The target was a bacterial HicB family antitoxin from a type II toxin-antitoxin system, possibly a single domain of the protein. Its site combined a largely hydrophobic helical face with the neighbouring loops, which offered backbone groups for hydrogen bonding.

Target sequence: MPDLPAYAYRTSWSDRDGECVATCDEIPGLSGLAPTPGRAIEELEVTIRAWLDYLAAHGLPVPPPSAVPFRRHER

Starting antibody Fv: VH: EVQLQESGPGLVQPSQSLSITCTVSGFLLSRYFIHWVRQSPGKGLEWLGVISNDGDNRYNAAFISRLSISKDNSKSQVFFKMNSLQTNDTAIYFCVRLDLSRIAFDYWGQGTLVTVSA VL: DVLMTQTPLSLPVSLGDQASISCRSSQTLLNDYGFQLLEWYLQKPGQSPKLLIYKASKRASGVPDRFSGSGSGTDFTLKISRVEAADLGVYYCFQNLYLPHTFGGGTKLEIK

All structures and binding effects described here were computed, and none was measured. H: and L: mark the binder's heavy and light chains, each numbered sequentially, while unprefixed residues belong to the target. Each variant was built on and compared with the template, the best design up to that point.

## Variant 1

The edit H:p.Arg58Lys replaced a CDR-H2 arginine that hydrogen-bonded to the backbone of His58 and Gly59 and rested on Leu60. The variant came out level in the prediction, and the template stayed. Lysine kept only the Leu60 contact, suggesting that those hydrogen bonds were dispensable when a long, positive side chain remained.

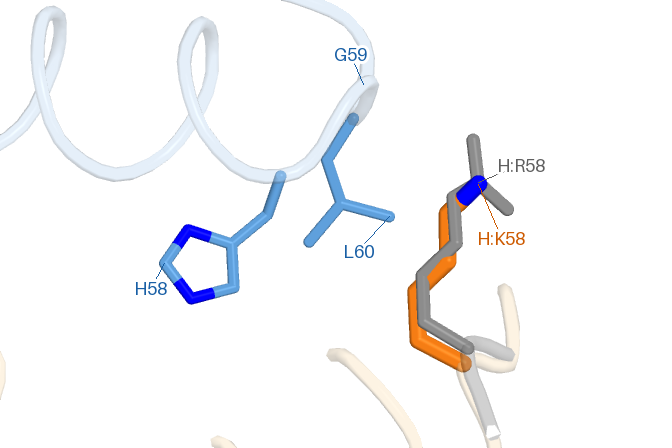
H:p.Arg58Lys beside His58, Gly59 and Leu60, with the old side chain gray, the new one orange and target residues blue. Dashes in these pictures mark polar contacts in a single prediction; a bond that most other predictions lack is treated as absent in the text.

## Variant 2

H:p.Leu100Tyr changed a CDR-H3 residue lying against Gly29, Leu30 and Trp51, and L:p.Leu97Met changed one that grazed Ala57. The pair came out far behind in the prediction. Both new residues kept the same partners, but H:Ser101 lost its hydrogen bond to the Ser31 backbone. The bulkier tyrosine may have displaced its neighbour, though neither edit was tested alone.

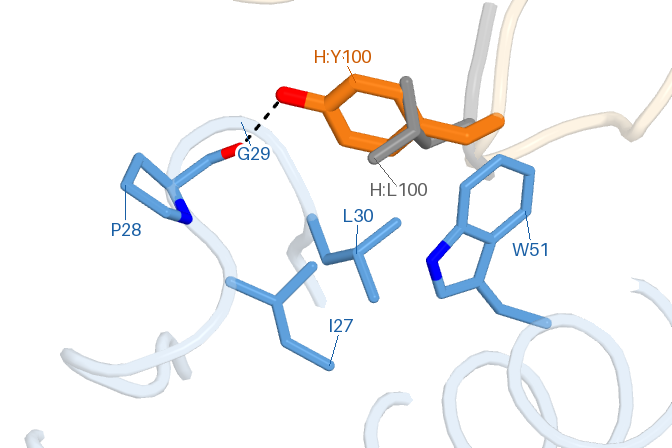
H:p.Leu100Tyr near Gly29, Leu30 and Trp51.

## Variant 3

Two CDR-H3 edits came together: H:p.Ser101Asn, at the serine bonded to the Ser31 backbone, and H:p.Ile103Phe, at the isoleucine touching Ala50, Trp51 and Tyr54. The prediction put this variant far behind. The binder could not be placed reliably, leaving no new contacts to interpret.

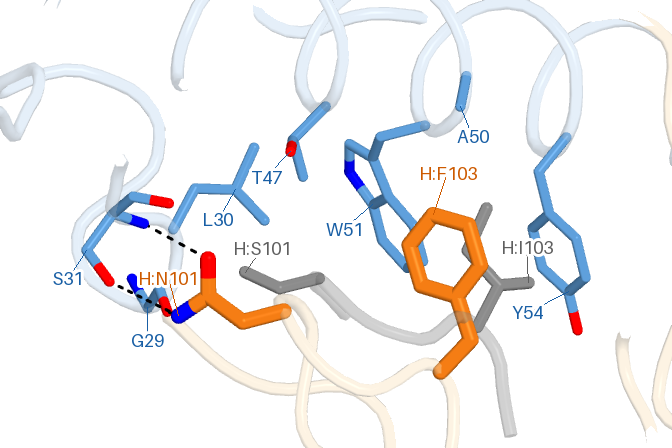
H:p.Ser101Asn and H:p.Ile103Phe near Ser31, Ala50, Trp51 and Tyr54.

## Variant 4

H:p.Ser101Asn was made alone, again replacing the serine that bonded to Ser31. It came out ahead in the prediction and became the template. Asparagine hydrogen-bonded to the backbone of Gly29 and Ser31 and touched Leu30 and Thr47, so its longer, neutral amide probably suited this loop edge. That implicated H:Phe103 in variant 3, perhaps because its ring was too large.

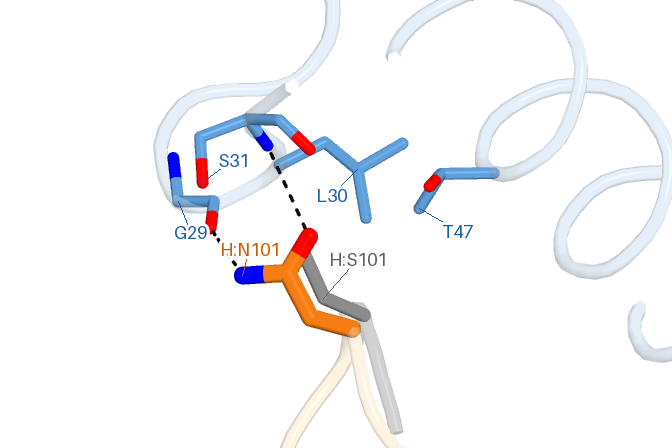
H:p.Ser101Asn among Gly29, Leu30, Ser31 and Thr47.

## Variant 5

In CDR-H1, H:p.Arg31Asp altered a contact with Pro28, while H:p.Phe33Asp removed a ring nestled against Trp51, Tyr54, Leu55 and Leu60. This variant fell far behind in the prediction and had no dependable binding geometry. Burying a charge in that hydrophobic patch was a plausible cause, although the edits were not separated.

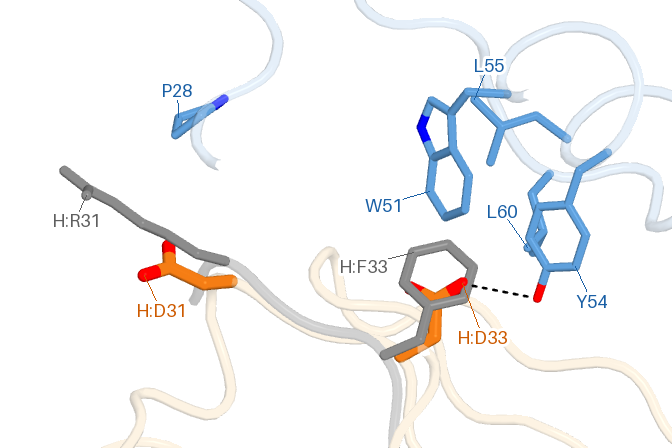
H:p.Arg31Asp and H:p.Phe33Asp near Pro28, Trp51, Tyr54, Leu55 and Leu60.

## Variant 6

H:p.Ser52Ala changed a residue that brushed Leu60, and L:p.Leu99Tyr changed a CDR-L3 contact with His58. Together they came out far behind in the prediction. Tyrosine still met His58, but alanine made no lasting contact and H:Asp56 lost Leu60. These modest shifts did not explain so large a drop.

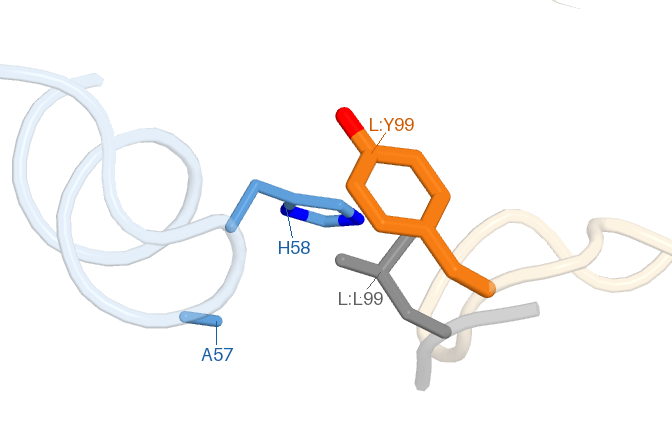
L:p.Leu99Tyr beside Ala57 and His58.

## Variant 7

H:p.Phe33His and H:p.Arg58Glu changed the residues on the hydrophobic patch and the His58–Leu60 stretch. H:p.Asn101Leu and H:p.Ile103Val changed those at the Gly29–Ser31 loop and on Ala50, Trp51 and Tyr54. The combination finished far behind in the prediction, with its placement uncertain. Reduced hydrophobic packing, a reversed charge or the missing amide could each have contributed.

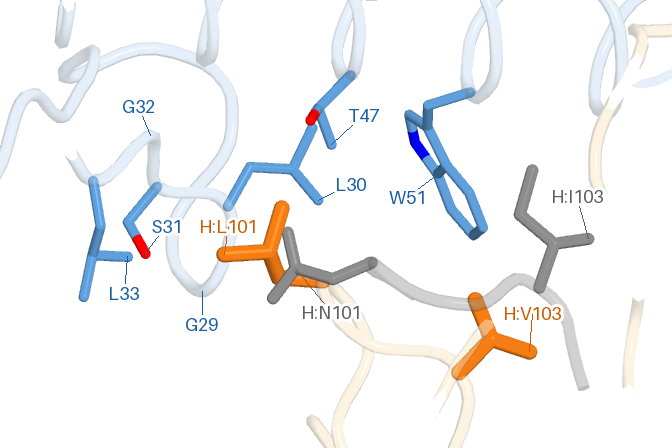
H:p.Asn101Leu and H:p.Ile103Val near Gly29, Ser31, Thr47 and Trp51.

## Variant 8

H:p.Arg58Tyr replaced the arginine spanning His58 to Leu60, and L:p.Phe35Leu replaced a CDR-L1 ring lying on Val46 and Ala50. In the prediction, the variant ended far behind. Tyrosine touched only His58, without the hydrogen bonds, and leucine scarcely reached Ala50. Thinner packing at either end of the helix may have been responsible.

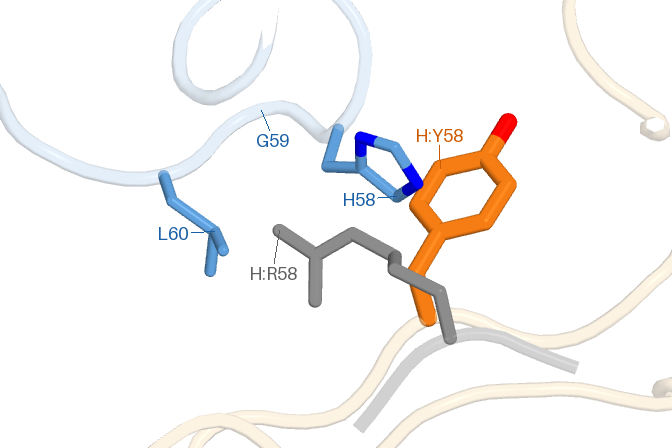
H:p.Arg58Tyr beside His58, Gly59 and Leu60.

## Variant 9

H:p.Arg58Asn shortened the same arginine, and L:p.Leu99Gly removed the side chain resting on His58. These edits also came out far behind in the prediction. Asparagine bonded to the His58 backbone, but glycine had no stable contact, and both H:Asn58 and H:Asp56 lacked contact with Leu60. Leaving this end of the site less covered probably hurt.

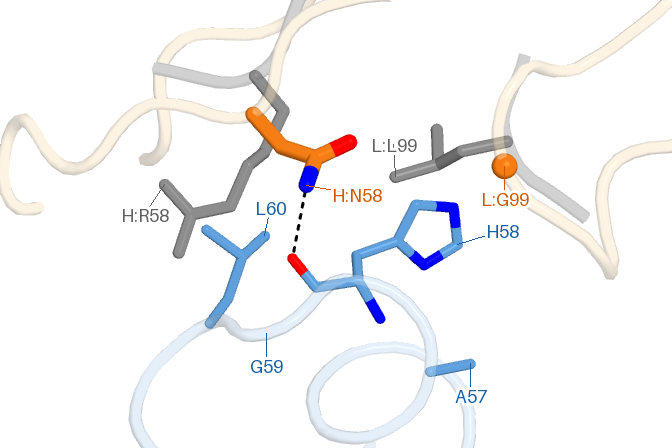
H:p.Arg58Asn and L:p.Leu99Gly near Ala57, His58, Gly59 and Leu60.

## Variant 10

H:p.Arg31Ser changed the Pro28 contact, and H:p.Ile103Leu the residue on Ala50, Trp51 and Tyr54. They came with L:p.Tyr33Val, at a ring touching Met1 and Asp53, and L:p.Phe35Tyr, at the ring on Val46 and Ala50. The set came out ahead in the prediction, and all four edits entered the template.

Serine skimmed Pro28 and Gly29, leucine kept Trp51 and Tyr54, valine met Ala50 and Asp53, and tyrosine kept Ala50. H:Asn101 traded its Gly29 backbone bond for an additional bond to Ser31. The binder may have seated better overall, but no single edit could be credited.

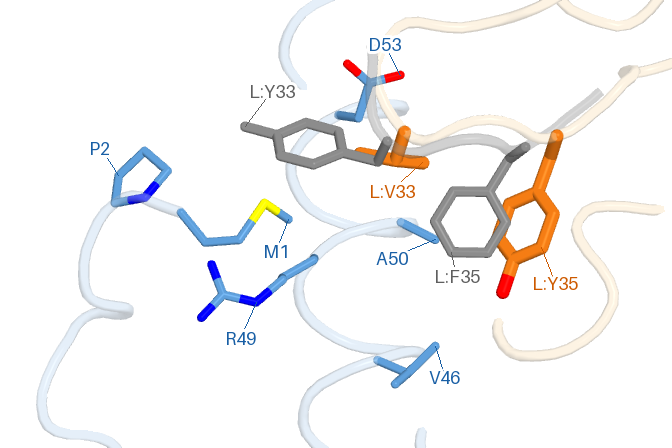
L:p.Tyr33Val and L:p.Phe35Tyr near Met1, Val46, Ala50 and Asp53.

## Variant 11

H:p.Asn101His replaced the amide that touched Leu30 and bonded to both the side chain and backbone of Ser31. This single edit came out far behind in the prediction. Histidine touched Leu30 and Thr47 and kept the backbone bond, but lost the other. Its rigid ring probably matched the loop's geometry less well.

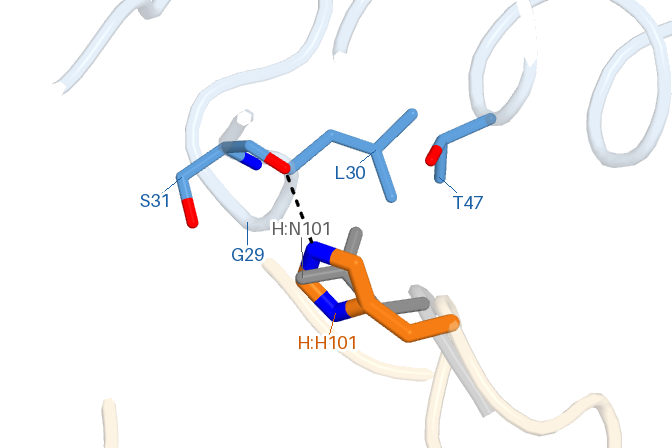
H:p.Asn101His among Gly29, Leu30, Ser31 and Thr47.

## Variant 12

H:p.Asp56Phe and H:p.Arg58His changed residues resting on Leu60, H:p.Asn101Trp changed the Ser31 partner, and L:p.Asn96Trp changed a residue hydrogen-bonded to Tyr54. The prediction left the variant far behind.

H:Phe56 met Pro61 and H:His58 bonded to the His58 backbone, while H:Trp101 spread toward Asp17, Val21 and Thr23. L:Trp96 touched Tyr54 without bonding to it, and H:Leu98 and H:Leu103 both lost Tyr54. The new peripheral contacts apparently did not make up for disturbed central packing.

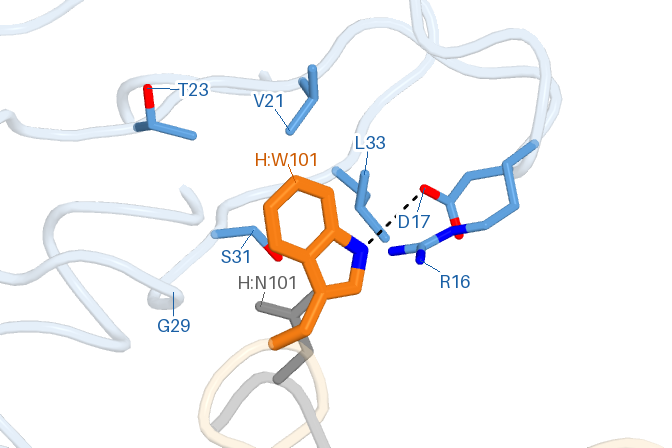
H:p.Asn101Trp near Asp17, Val21, Thr23, Gly29 and Ser31, with the old binder laid onto the new pose.

## Variant 13

H:p.Leu98Trp enlarged a CDR-H3 residue sitting on Trp51 and Tyr54, while H:p.Asn101Trp again replaced the amide at Leu30 and Ser31. The pair landed far behind in the prediction, and no trustworthy arrangement of the complex emerged. Two indole rings may have overfilled the space around this loop.

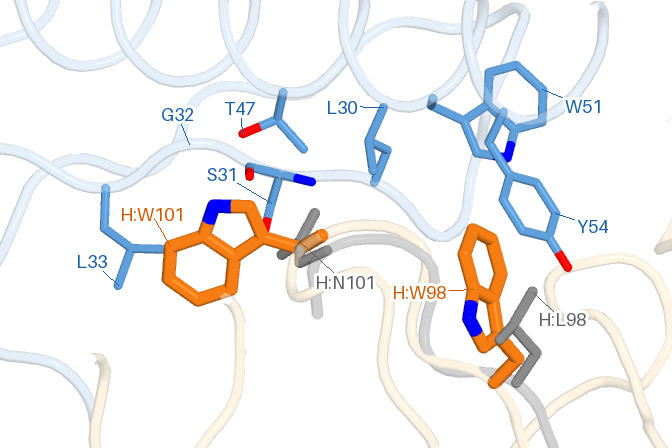
H:p.Leu98Trp and H:p.Asn101Trp near Leu30, Ser31, Trp51 and Tyr54.

## Variant 14

H:p.Leu103Met swapped the leucine on Trp51 and Tyr54 for an unbranched side chain. It came out behind in the prediction. Methionine touched Ala50 and Tyr54 but lost Trp51, suggesting that a branched residue of leucine's size fitted better against the two rings.

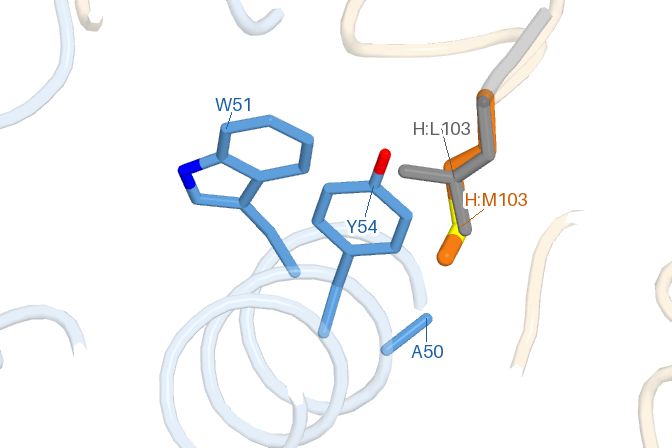
H:p.Leu103Met beside Ala50, Trp51 and Tyr54.

## Variant 15

H:p.Ser52Phe and H:p.Asp56Asn changed residues that respectively grazed and rested on Leu60. They accompanied H:p.Asn101Asp, at the Ser31 partner, and L:p.Tyr35Met, at the ring on Ala50. This variant came out far behind in the prediction and could not be positioned with confidence. Aspartate cannot donate hydrogen bonds as asparagine does, but that was only one possible cause.

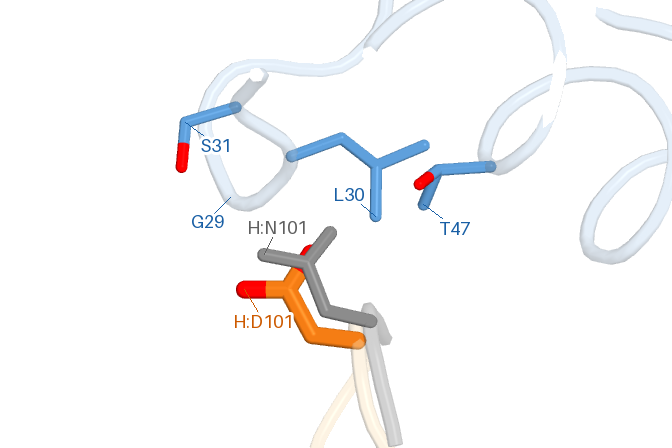
H:p.Asn101Asp among Gly29, Leu30, Ser31 and Thr47.

## Variant 16

H:p.Leu100Gly removed the side chain lying on Gly29, Leu30 and Trp51, and L:p.Asp32Asn neutralized a carboxylate close to the negatively charged Asp53. The pair came out ahead in the prediction and formed the new template.

Glycine made only glancing contacts, whereas L:Asn32 settled against Asp53 and hydrogen-bonded to it through side chain and backbone. H:Phe33 also regained contact with Tyr54. Turning repulsion into hydrogen bonding was a likely benefit, and glycine may have eased the fit of CDR-H3, but their shares remained unknown.

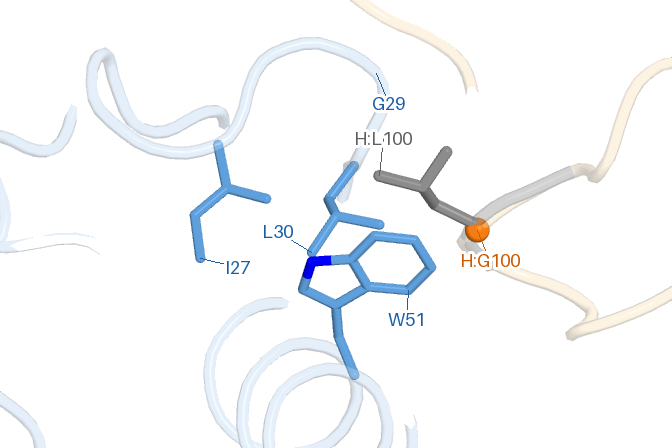
H:p.Leu100Gly near Gly29, Leu30 and Trp51.

## Variant 17

L:p.Val33Glu put a charge in place of the valine touching Ala50 and Asp53. The prediction had it about even with the template, which was kept. Glutamate lay against Arg49 and Asp53, so attraction to one may have offset repulsion from the other.

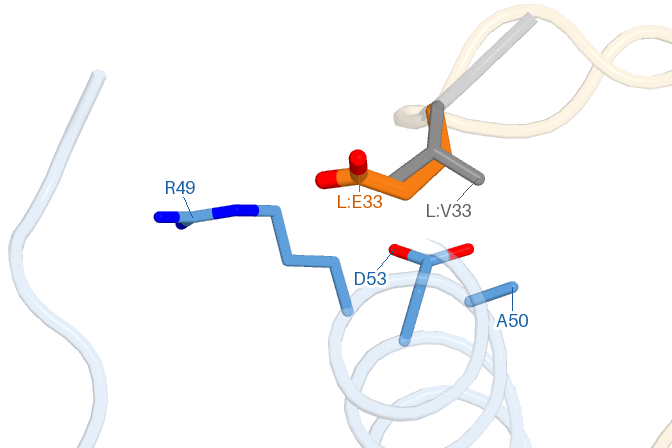
L:p.Val33Glu beside Arg49, Ala50 and Asp53.

## Variant 18

H:p.Ser31Asn lengthened the serine resting on Pro28. The variant came out level in the prediction and was not carried forward. Asparagine made the same contact, suggesting that either small polar residue sufficed there.

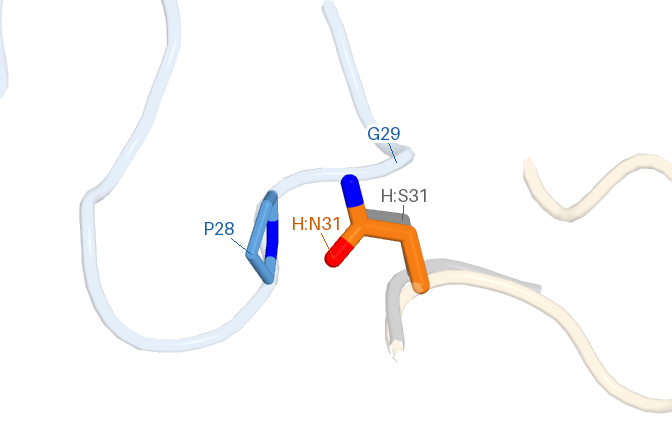
H:p.Ser31Asn beside Pro28 and Gly29.

## The final design

Variant 16 was the overall best, far ahead of the starting design in the prediction and with a confidently modelled interface. It carried H:p.Arg31Ser, H:p.Leu100Gly, H:p.Ser101Asn, H:p.Ile103Leu, L:p.Asp32Asn, L:p.Tyr33Val and L:p.Phe35Tyr.

Final sequence: VH: EVQLQESGPGLVQPSQSLSITCTVSGFLLSSYFIHWVRQSPGKGLEWLGVISNDGDNRYNAAFISRLSISKDNSKSQVFFKMNSLQTNDTAIYFCVRLDGNRLAFDYWGQGTLVTVSA VL: DVLMTQTPLSLPVSLGDQASISCRSSQTLLNNVGYQLLEWYLQKPGQSPKLLIYKASKRASGVPDRFSGSGSGTDFTLKISRVEAADLGVYYCFQNLYLPHTFGGGTKLEIK

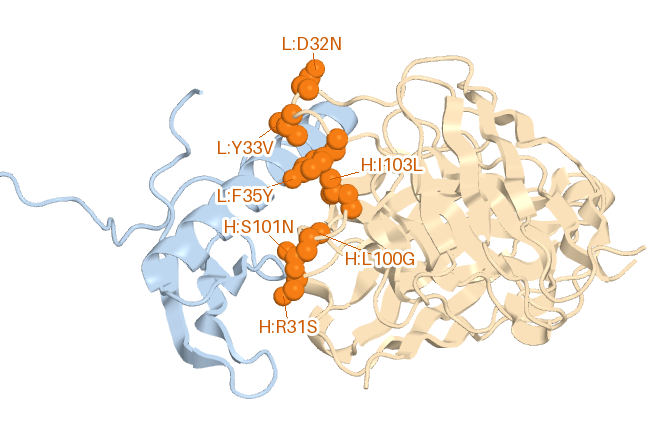
The whole final complex, with the target pale blue, the binder pale orange and side chains that differ from the start as orange spheres.

## What the target wanted

The predictions favored a hydrophobic centre, with H:Phe33, H:Leu98 and H:Leu103 covering Trp51 and Tyr54, and the phenylalanine extending to Leu55 and Leu60. Neutral amides suited the polar groups around it: H:Asn101 at Ser31, L:Asn32 at Asp53 and L:Asn96 at Tyr54. The leading designs also kept arginine or lysine at H:58 against Leu60, L:Leu99 and L:His101 at His58, and an aromatic ring at L:35 over Ala50. Glycine was enough at H:100, while H:31 and L:33 tolerated some variation.

The clearest things to avoid were histidine at H:101 and phenylalanine or methionine at H:103. On evidence from combined edits only, the predictions also disfavored other large rings in CDR-H3, polar replacements for H:Phe33, uncovering Leu60 and an aspartate at L:32 facing Asp53.